The starting design was a 70-residue helical minibinder set against holo-[acyl-carrier-protein] synthase from Actinomycetota. Every structure and binding effect described here was computed, and none was measured.

Target sequence: MTVIRTGTDLADVEDVIRGITSHGERYLARVFTVQERVDTGDDPERLAARFAAKEAVVKLLRPTRTDPVPLADVAVVLDEHGAPSVALAGAAAALAEAIGCGPIAISLSHERGLAVATAVALSER

Starting binder: MSPVAEEAFRKLKAKGVEAEHIRVLLGIVAQHEPEPPKSAEEAIELVKLYAGIYKNQPQYAFAREFLKKV

Predicted complex (target, then binder):
């Protein structure tokens, strides 16, 4: 049986700024891929949109407390037209495979210090 | 648990953090960091880092209260 899975997240741009000011490069390296940092130029609003997208995807996958999914395992990638899509690695990819999750579609937006993302996929369970 | 992780555990417990929450956060550090922390201070900094990263995920909602205590 095919089911629809969704995830939604709001990210505060100030939380991203605090992560950077409190932890520096360690925060950036643990949350974002190298390509995401290149694509955003480390701009906090653009980073927050990726953060929200990663969180939305993780909510769609529904990991347990003892099975954490690193946010860097969910990458926002851009096509030649700048449209965002999702690439999964590591724990995120393993979880998606375990539930029979198809391609994950995402949409992002940001305004007034907030970023929002939605994620949708068809899944076997 | 390593001696470094045990010392970090004791320091966080002394700040009033629930033992189970400390174990979860130290587990995340062990799972995600390429090398183990070299001191209890570094372990605690990494726990704070991951608590901040994960505080918006429902299964880690306790991380918000943890960050207030430390």
């Amino acid at each position: 049986m095919t089911v629809i899975r969704t995830g939604t997240d709001l990210a505060d741009v100030e939380d991203v700024i605090r992560g950077i000011t409190s932890h520096g490069e360690r925060y950036l390296a643990r949350v974002f891929t190298v390509q995401e940092r290149v694509d955003t130029g480390d701009d906090p609003e653009r980073l927050a949109a990726r953060f929200a997208a990663k969180e939305a995807v993780v909510k769609l996958l529904r990991p347990t407390r003892t099975d954490p999914v690193p946010l860097a395992d969910v990458a926002v990638v851009l096509d030649e037209h700048g449209a965002p899509s999702v690439a999964l690695a590591g724990a995120a990819a393993a979880l998606a495979e375990a539930i029979g999750c198809g391609p994950i579609a995402i949409s992002l937006s940001h305004e007034r210090g907030l970023a929002v993302a939605t994620a949708v996929a068809l899944s076997e369970r | 648990m390593s001696p470094v992780a045990e010392e970090a555990f004791r320091k966080l417990k002394a700040k009033g953090v629930e033992a189970e929450h400390i174990r979860v956060l130290l587990g995340i550090v062990a799972q995600h960091e390429p090398e183990p922390p070299k001191s209890a201070e570094e372990a605690i900094e990494l726990v704070k880092l991951y608590a901040g990263i994960y505080k918006n995920q429902p299964q880690y909602a306790f991380a918000r209260e943890f960050l207030k205590k430390v």

The binder's third helix lay along the target's H23, R26, Y27 and R30, with salt bridges from binder E42, E33 and K55 to target R26, R30 and D15, respectively. Its second helix, its fourth helix and the loop between the third and fourth met the target loop spanning R65 to P70.

## Q31L/N56E

Binder Q31, in the second helix, rested on the target's P68, while the loop residue N56 grazed the target's F51, E55 and K59. What Q31L/N56E produced was unaltered predicted binding, and the starting design remained the running best.

L31 kept the proline contact. E56 settled against the target's F51 and E55, but brought its negative charge near the target's D9 and D15, which may have offset the added packing.

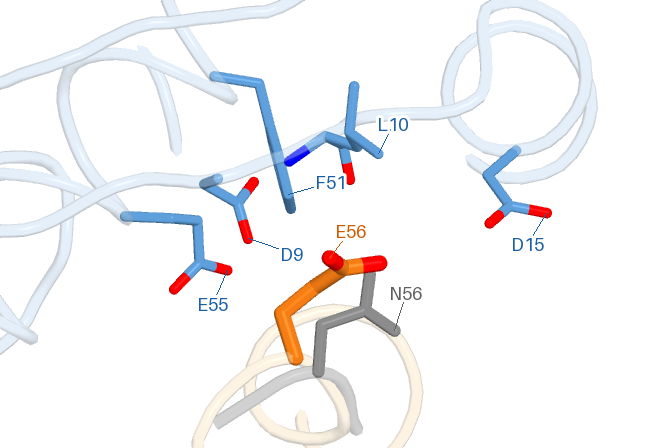
N56E beside target D9, L10, D15, F51 and E55, with the old side chain gray, the new one orange and target residues blue. These views use one predicted model apiece and draw its polar contacts as dashes; the text counts only contacts that most of the models share.

## Q31K/G52F

Binder Q31 again started on the target's P68, and G52, in the third helix, had no lasting contact. The predicted effect of Q31K/G52F on binding was an improvement, and this variant became the running best.

K31 formed a salt bridge with the target's D67, and F52 spread over the target's D15, R18, G19 and Y27. A complementary charge and a ring covering bare surface could both have helped, outweighing the loss of binder Y50's hydrogen bond to target R30.

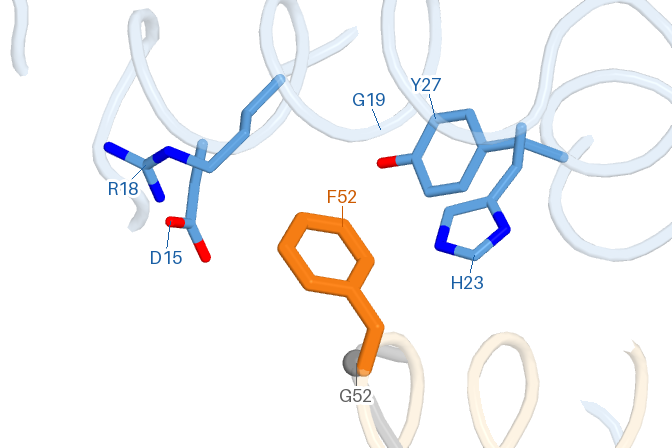
G52F with target D15, R18, G19, H23 and Y27.

## K48S/F52M

In the third helix, K48 only brushed the target's H23, while F52 covered the target's D15, R18, G19 and Y27. Once K48S/F52M was made, the modelled interaction was undermined.

S48 stayed marginal. M52 touched the target's G19, H23 and Y27 but left D15 and R18, suggesting that a flexible chain covered this patch less well than a flat ring.

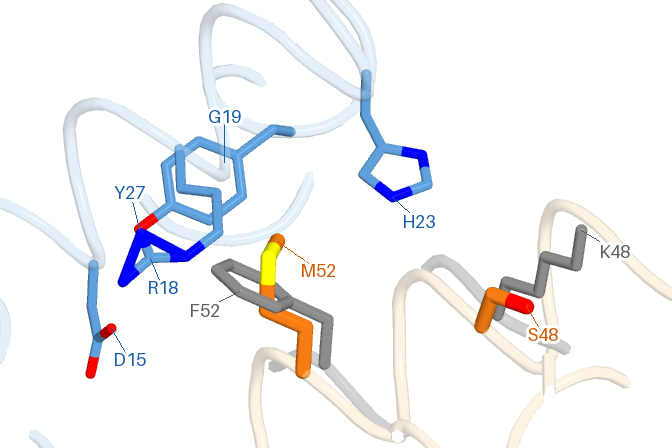
F52M and K48S with target D15, R18, G19, H23 and Y27.

## E33D/Q59E

Both mutations fell in binder loops, where E33 paired with the target's R30 and Q59 now skimmed the target's P63 and R65. The E33D/Q59E variant looked, in prediction, like a worse binder than the running best.

D33 kept the salt bridge, and E59 lay against target R65 with a backbone hydrogen bond to it. These contacts do not explain the decline.

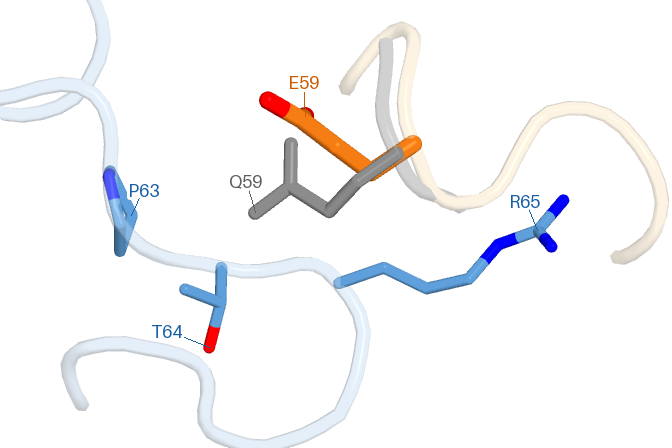
Q59E with target P63, T64 and R65.

## K31Y/K48Q

Binder K31 held the salt bridge to target D67, and K48 sat at the fringe of target H23. K31Y/K48Q left computed binding about the same, so the running best stood.

Y31 traded the charge pair for packing against the target's P68 and P70, while Q48 remained peripheral. Aromatic rings sit well on prolines, which may have made the exchange an even one.

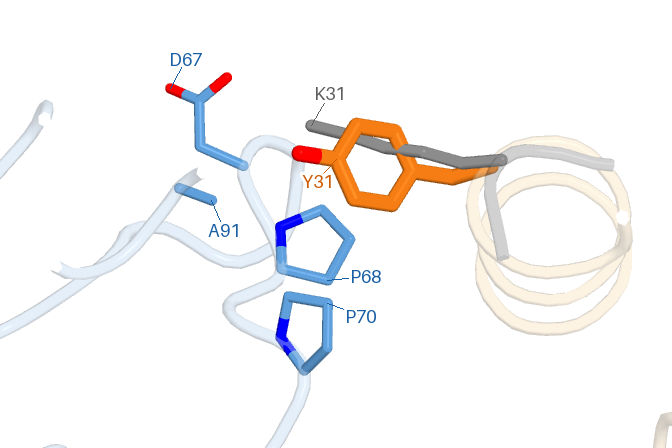
K31Y with target D67, P68, P70 and A91.

## F52G/I53L

Binder F52 lay across the target's D15, R18, G19 and Y27, and its neighbor I53 met the target's Y27 and V31. Judged against the running best, the effect of F52G/I53L was a reduction in predicted binding.

L53 kept the same partners, but G52 left its patch bare, and binder K55 lost its salt bridge to target D15. Removing the ring was the likelier cause, although the leucine may have contributed.

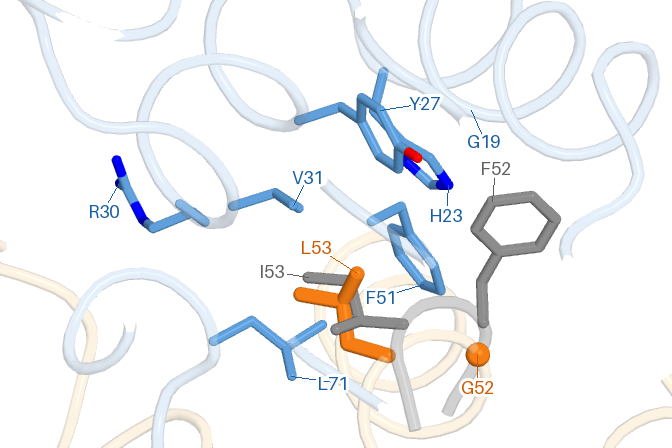
I53L and F52G with target G19, H23, Y27, R30, V31, F51 and L71.

## E45M/Q57A

Binder E45, in the third helix, came only faintly against target H23, as did the loop residue Q57 against target E55, V58 and L71. With E45M/Q57A made, the modelled interaction was preserved, and neither mutation was carried forward.

A57 hardly engaged the target. M45 leaned on target R26, which lost its contacts with binder E42 and L46, so one way of holding that arginine apparently replaced another.

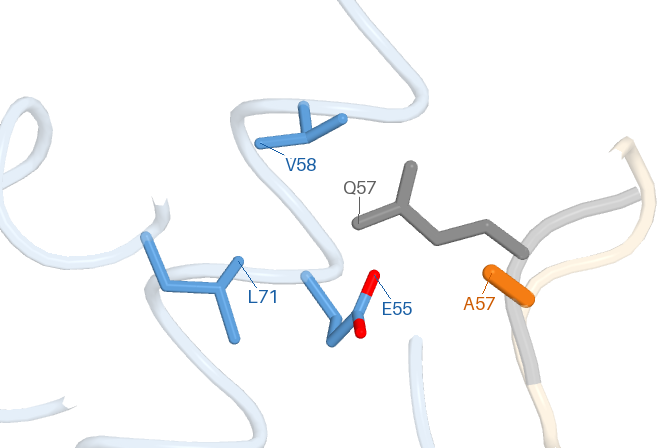
Q57A with target E55, V58 and L71.

## E33D/Y50F

Both binder residues met the target's R30, E33 through a salt bridge and Y50 through packing from the third helix. The E33D/Y50F variant looked like a far worse binder in the prediction.

D33 and F50 each kept those interactions, while binder H32 slipped off target P70. That hardly accounts for so large a drop. The other E33D variant had fallen less, hinting that the tyrosine's hydroxyl mattered.

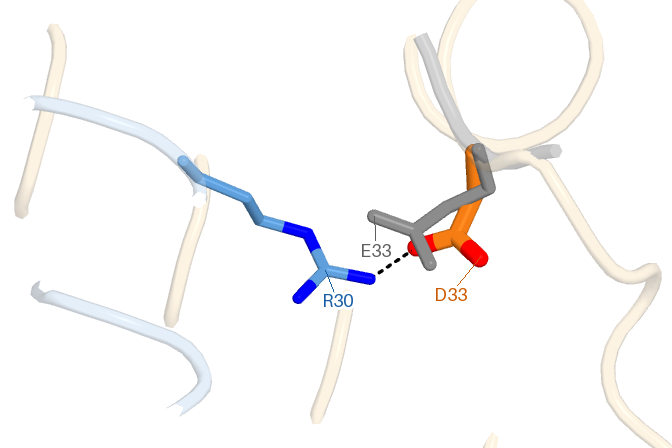
E33D with target R30.

## E20H/Y60H

Binder E20, in the second helix, made no persistent contact, and the loop residue Y60 rested against the target's P68. What E20H/Y60H produced was essentially unchanged predicted binding, leaving the running best in place.

H20 stayed clear of the target and H60 still met the proline. A smaller ring seemed sufficient there.

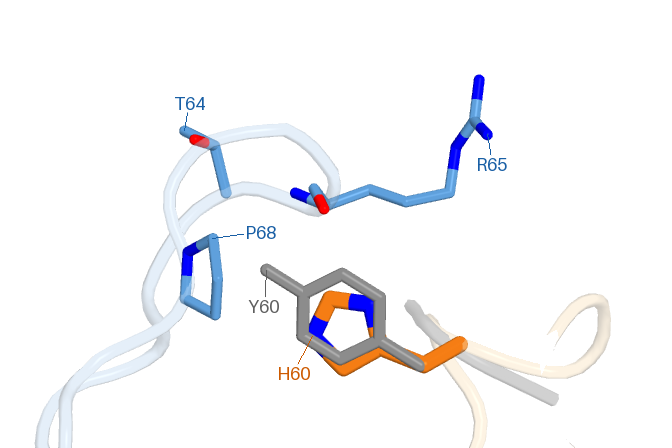
Y60H with target T64, R65 and P68.

## H32L/L46I

Binder H32, in the second helix, sat against the target's P68 and P70, and L46, in the third, against the target's R26. The computed effect of H32L/L46I on binding was an improvement, making this the running best.

Both new side chains kept their partners. Elsewhere, binder K31 gained a hydrogen bond to the backbone of target T66, binder Y54 reached target L71, and binder P58 met target K59. Nonpolar leucine may have suited the prolines better than histidine did, though the two mutations were not separated.

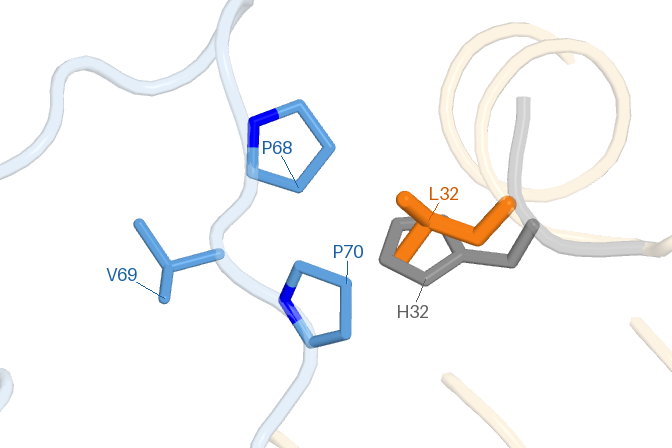
H32L with target P68, V69 and P70.

## I46G/Y54V

In the third helix, I46 leaned on target R26, while Y54 hydrogen-bonded to the backbone of target V69 and touched target L71. Once I46G/Y54V was made, the predicted interaction was preserved, and the running best was kept.

G46 scarcely reached the arginine, and V54 lost hold of the target. Binder E33 took over from E42 as the partner of target R26. That may have compensated, but the contacts do not fully explain the tolerance.

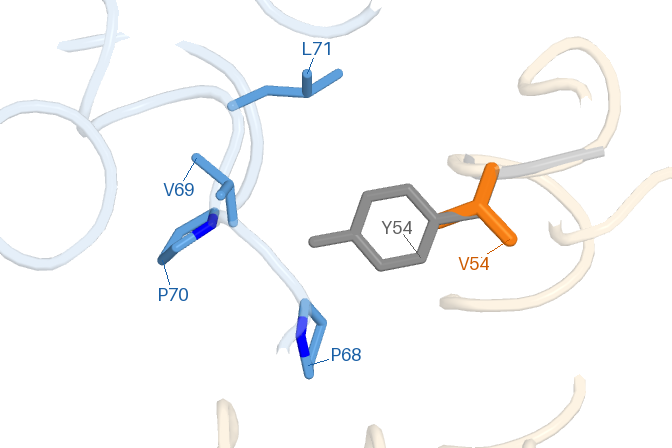
Y54V with target P68, V69, P70 and L71.

## E33S/F52Q

Binder E33 supplied the salt bridge to target R30, and F52 covered target D15, R18, G19 and Y27. The E33S/F52Q variant was predicted to be a worse binder than the running best.

S33 fell short of a real contact, and Q52 replaced broad packing with a hydrogen bond to the backbone of target D15. Either loss could have been responsible, and binder Y50's renewed hydrogen bond to target R30 evidently did not make up the difference.

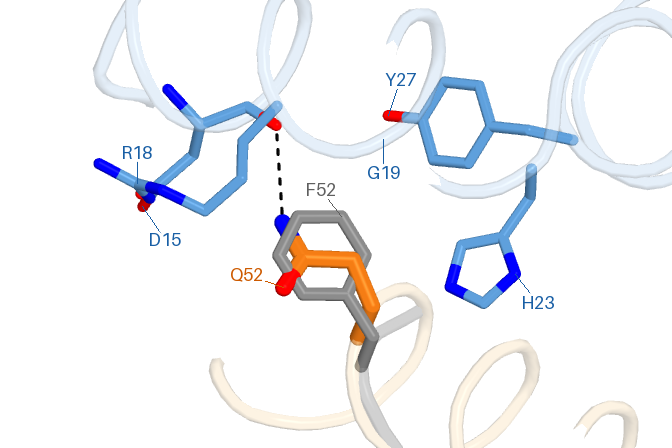
F52Q with target D15, R18, G19, H23 and Y27.

## E42R/K55S

In the third helix, E42 formed a salt bridge with target R26, and K55 another with target D15. What E42R/K55S produced was weaker predicted binding.

R42 put a positive charge beside the target's arginine, S55 made no stable contact, and binder I46 came away from that same arginine. Losing both charge pairs while adding repulsion plausibly explained the result.

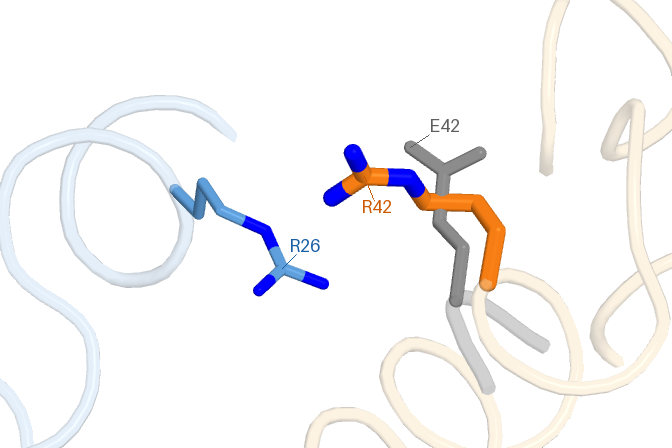
E42R with target R26.

## L32Y/E42V

Binder L32 nestled against target P68 and P70, and E42 paired with target R26. The effect of L32Y/E42V on modelled binding was a reduction.

Y32 kept both prolines and hydrogen-bonded to the backbone of target P68, but binder K31 lost its hold on target T66 and P68. V42 did not engage the target. Since the E42 bridge had vanished harmlessly before, crowding by the tyrosine was a reasonable suspect.

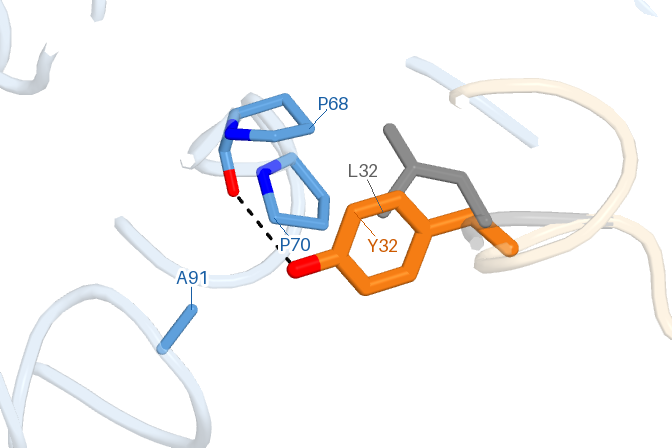
L32Y with target P68, P70 and A91.

## E33W/Y50D

Binder E33 was paired with the target's R30, which Y50 by now only grazed. Once E33W/Y50D was made, the predicted interaction was severely undermined.

W33 lay against the arginine and D50 took over the salt bridge. However, binder I46, Y54 and P58 lost contacts with target R26, V69 and K59, respectively. This was another large drop accompanying a mutation of Y50, so the tyrosine may have supported the binder's shape, though it was never changed alone.

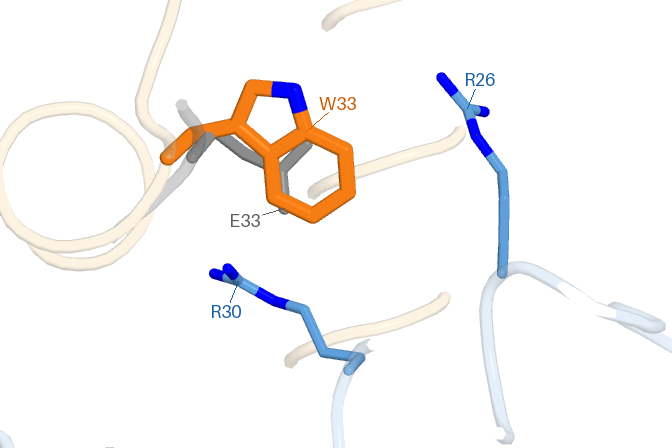
E33W with target R26 and R30.

## K48Q/L49E

Binder K48 was at the edge of target H23, while L49 sat among target H23, R26 and Y27. The K48Q/L49E variant looked like a worse binder by prediction.

Q48 made no regular contact. E49 hydrogen-bonded to target H23 and formed salt bridges with target R26 and R30, but it left Y27, and binder E42 and I46 both let go of R26. K48Q had appeared in a neutral variant, which pointed to L49E. Burying a charge in place of leucine probably cost more than the new pairs returned.

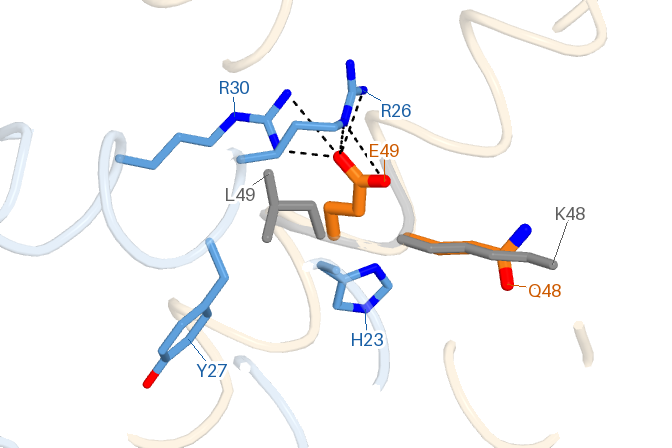
L49E and K48Q with target H23, R26, Y27 and R30.

## F52Y/F62W

Binder F52 covered target D15, R18, G19 and Y27, and F62, in the fourth helix, rested on target R65. What F52Y/F62W produced was weaker computed binding.

Y52 kept the packing and added hydrogen bonds to target D15. W62 lost target R65, as did binder V24, and binder K31's bond to target T66 disappeared. The bulkier tryptophan may have unsettled this side of the interface, though a cost from the hydroxyl could not be excluded.

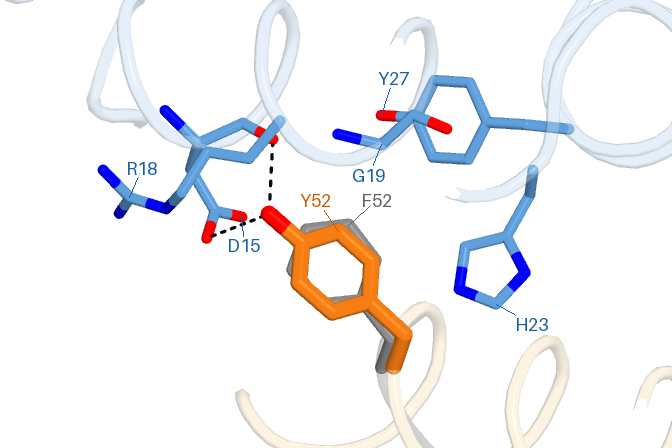
F52Y with target D15, R18, G19, H23 and Y27.

## The best design and what the predictions favor

The best design carried Q31K/H32L/L46I/G52F. It was predicted to bind far better than the start, with a confidently modelled interface.

Final binder: MSPVAEEAFRKLKAKGVEAEHIRVLLGIVAKLEPEPPKSAEEAIEIVKLYAFIYKNQPQYAFAREFLKKV

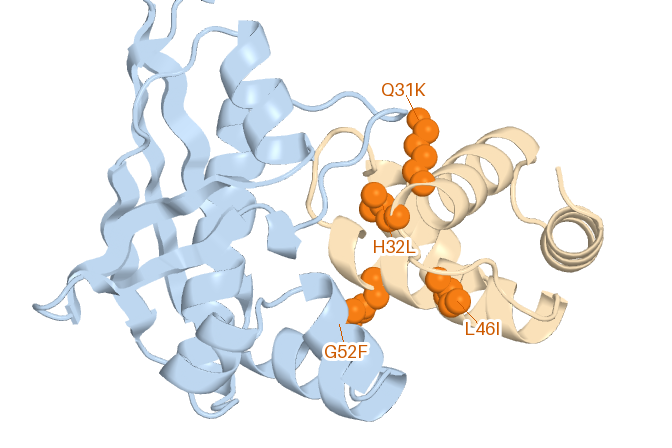
The whole final complex, with the target pale blue, the binder pale orange and the side chains that differ from the start as orange spheres.

Because mutations came in pairs, lessons about single positions remain inferences. On the target's helical face, the predictions favor phenylalanine at binder position 52, covering D15, R18, G19 and Y27, with nonpolar L49 and I53 alongside. Around that core, they favor complementary charges, with binder E33 facing target R30, binder E42 facing target R26 and binder K55 facing target D15.

Along the target's loop, they favor leucine at binder position 32 against P68 and P70, and phenylalanine at 62 against R65. Position 31 can take a lysine for target D67 or a tyrosine for the prolines. Binder positions 46, 54, 57 and 60 appear more forgiving.

The predictions argue against replacing binder Y50, giving up the ring at 52, putting a charge at 49, placing a positive residue beside target R26, or adding bulk at 32 and 62. They give little reward for new hydrogen bonds or salt bridges that come at the expense of nonpolar packing.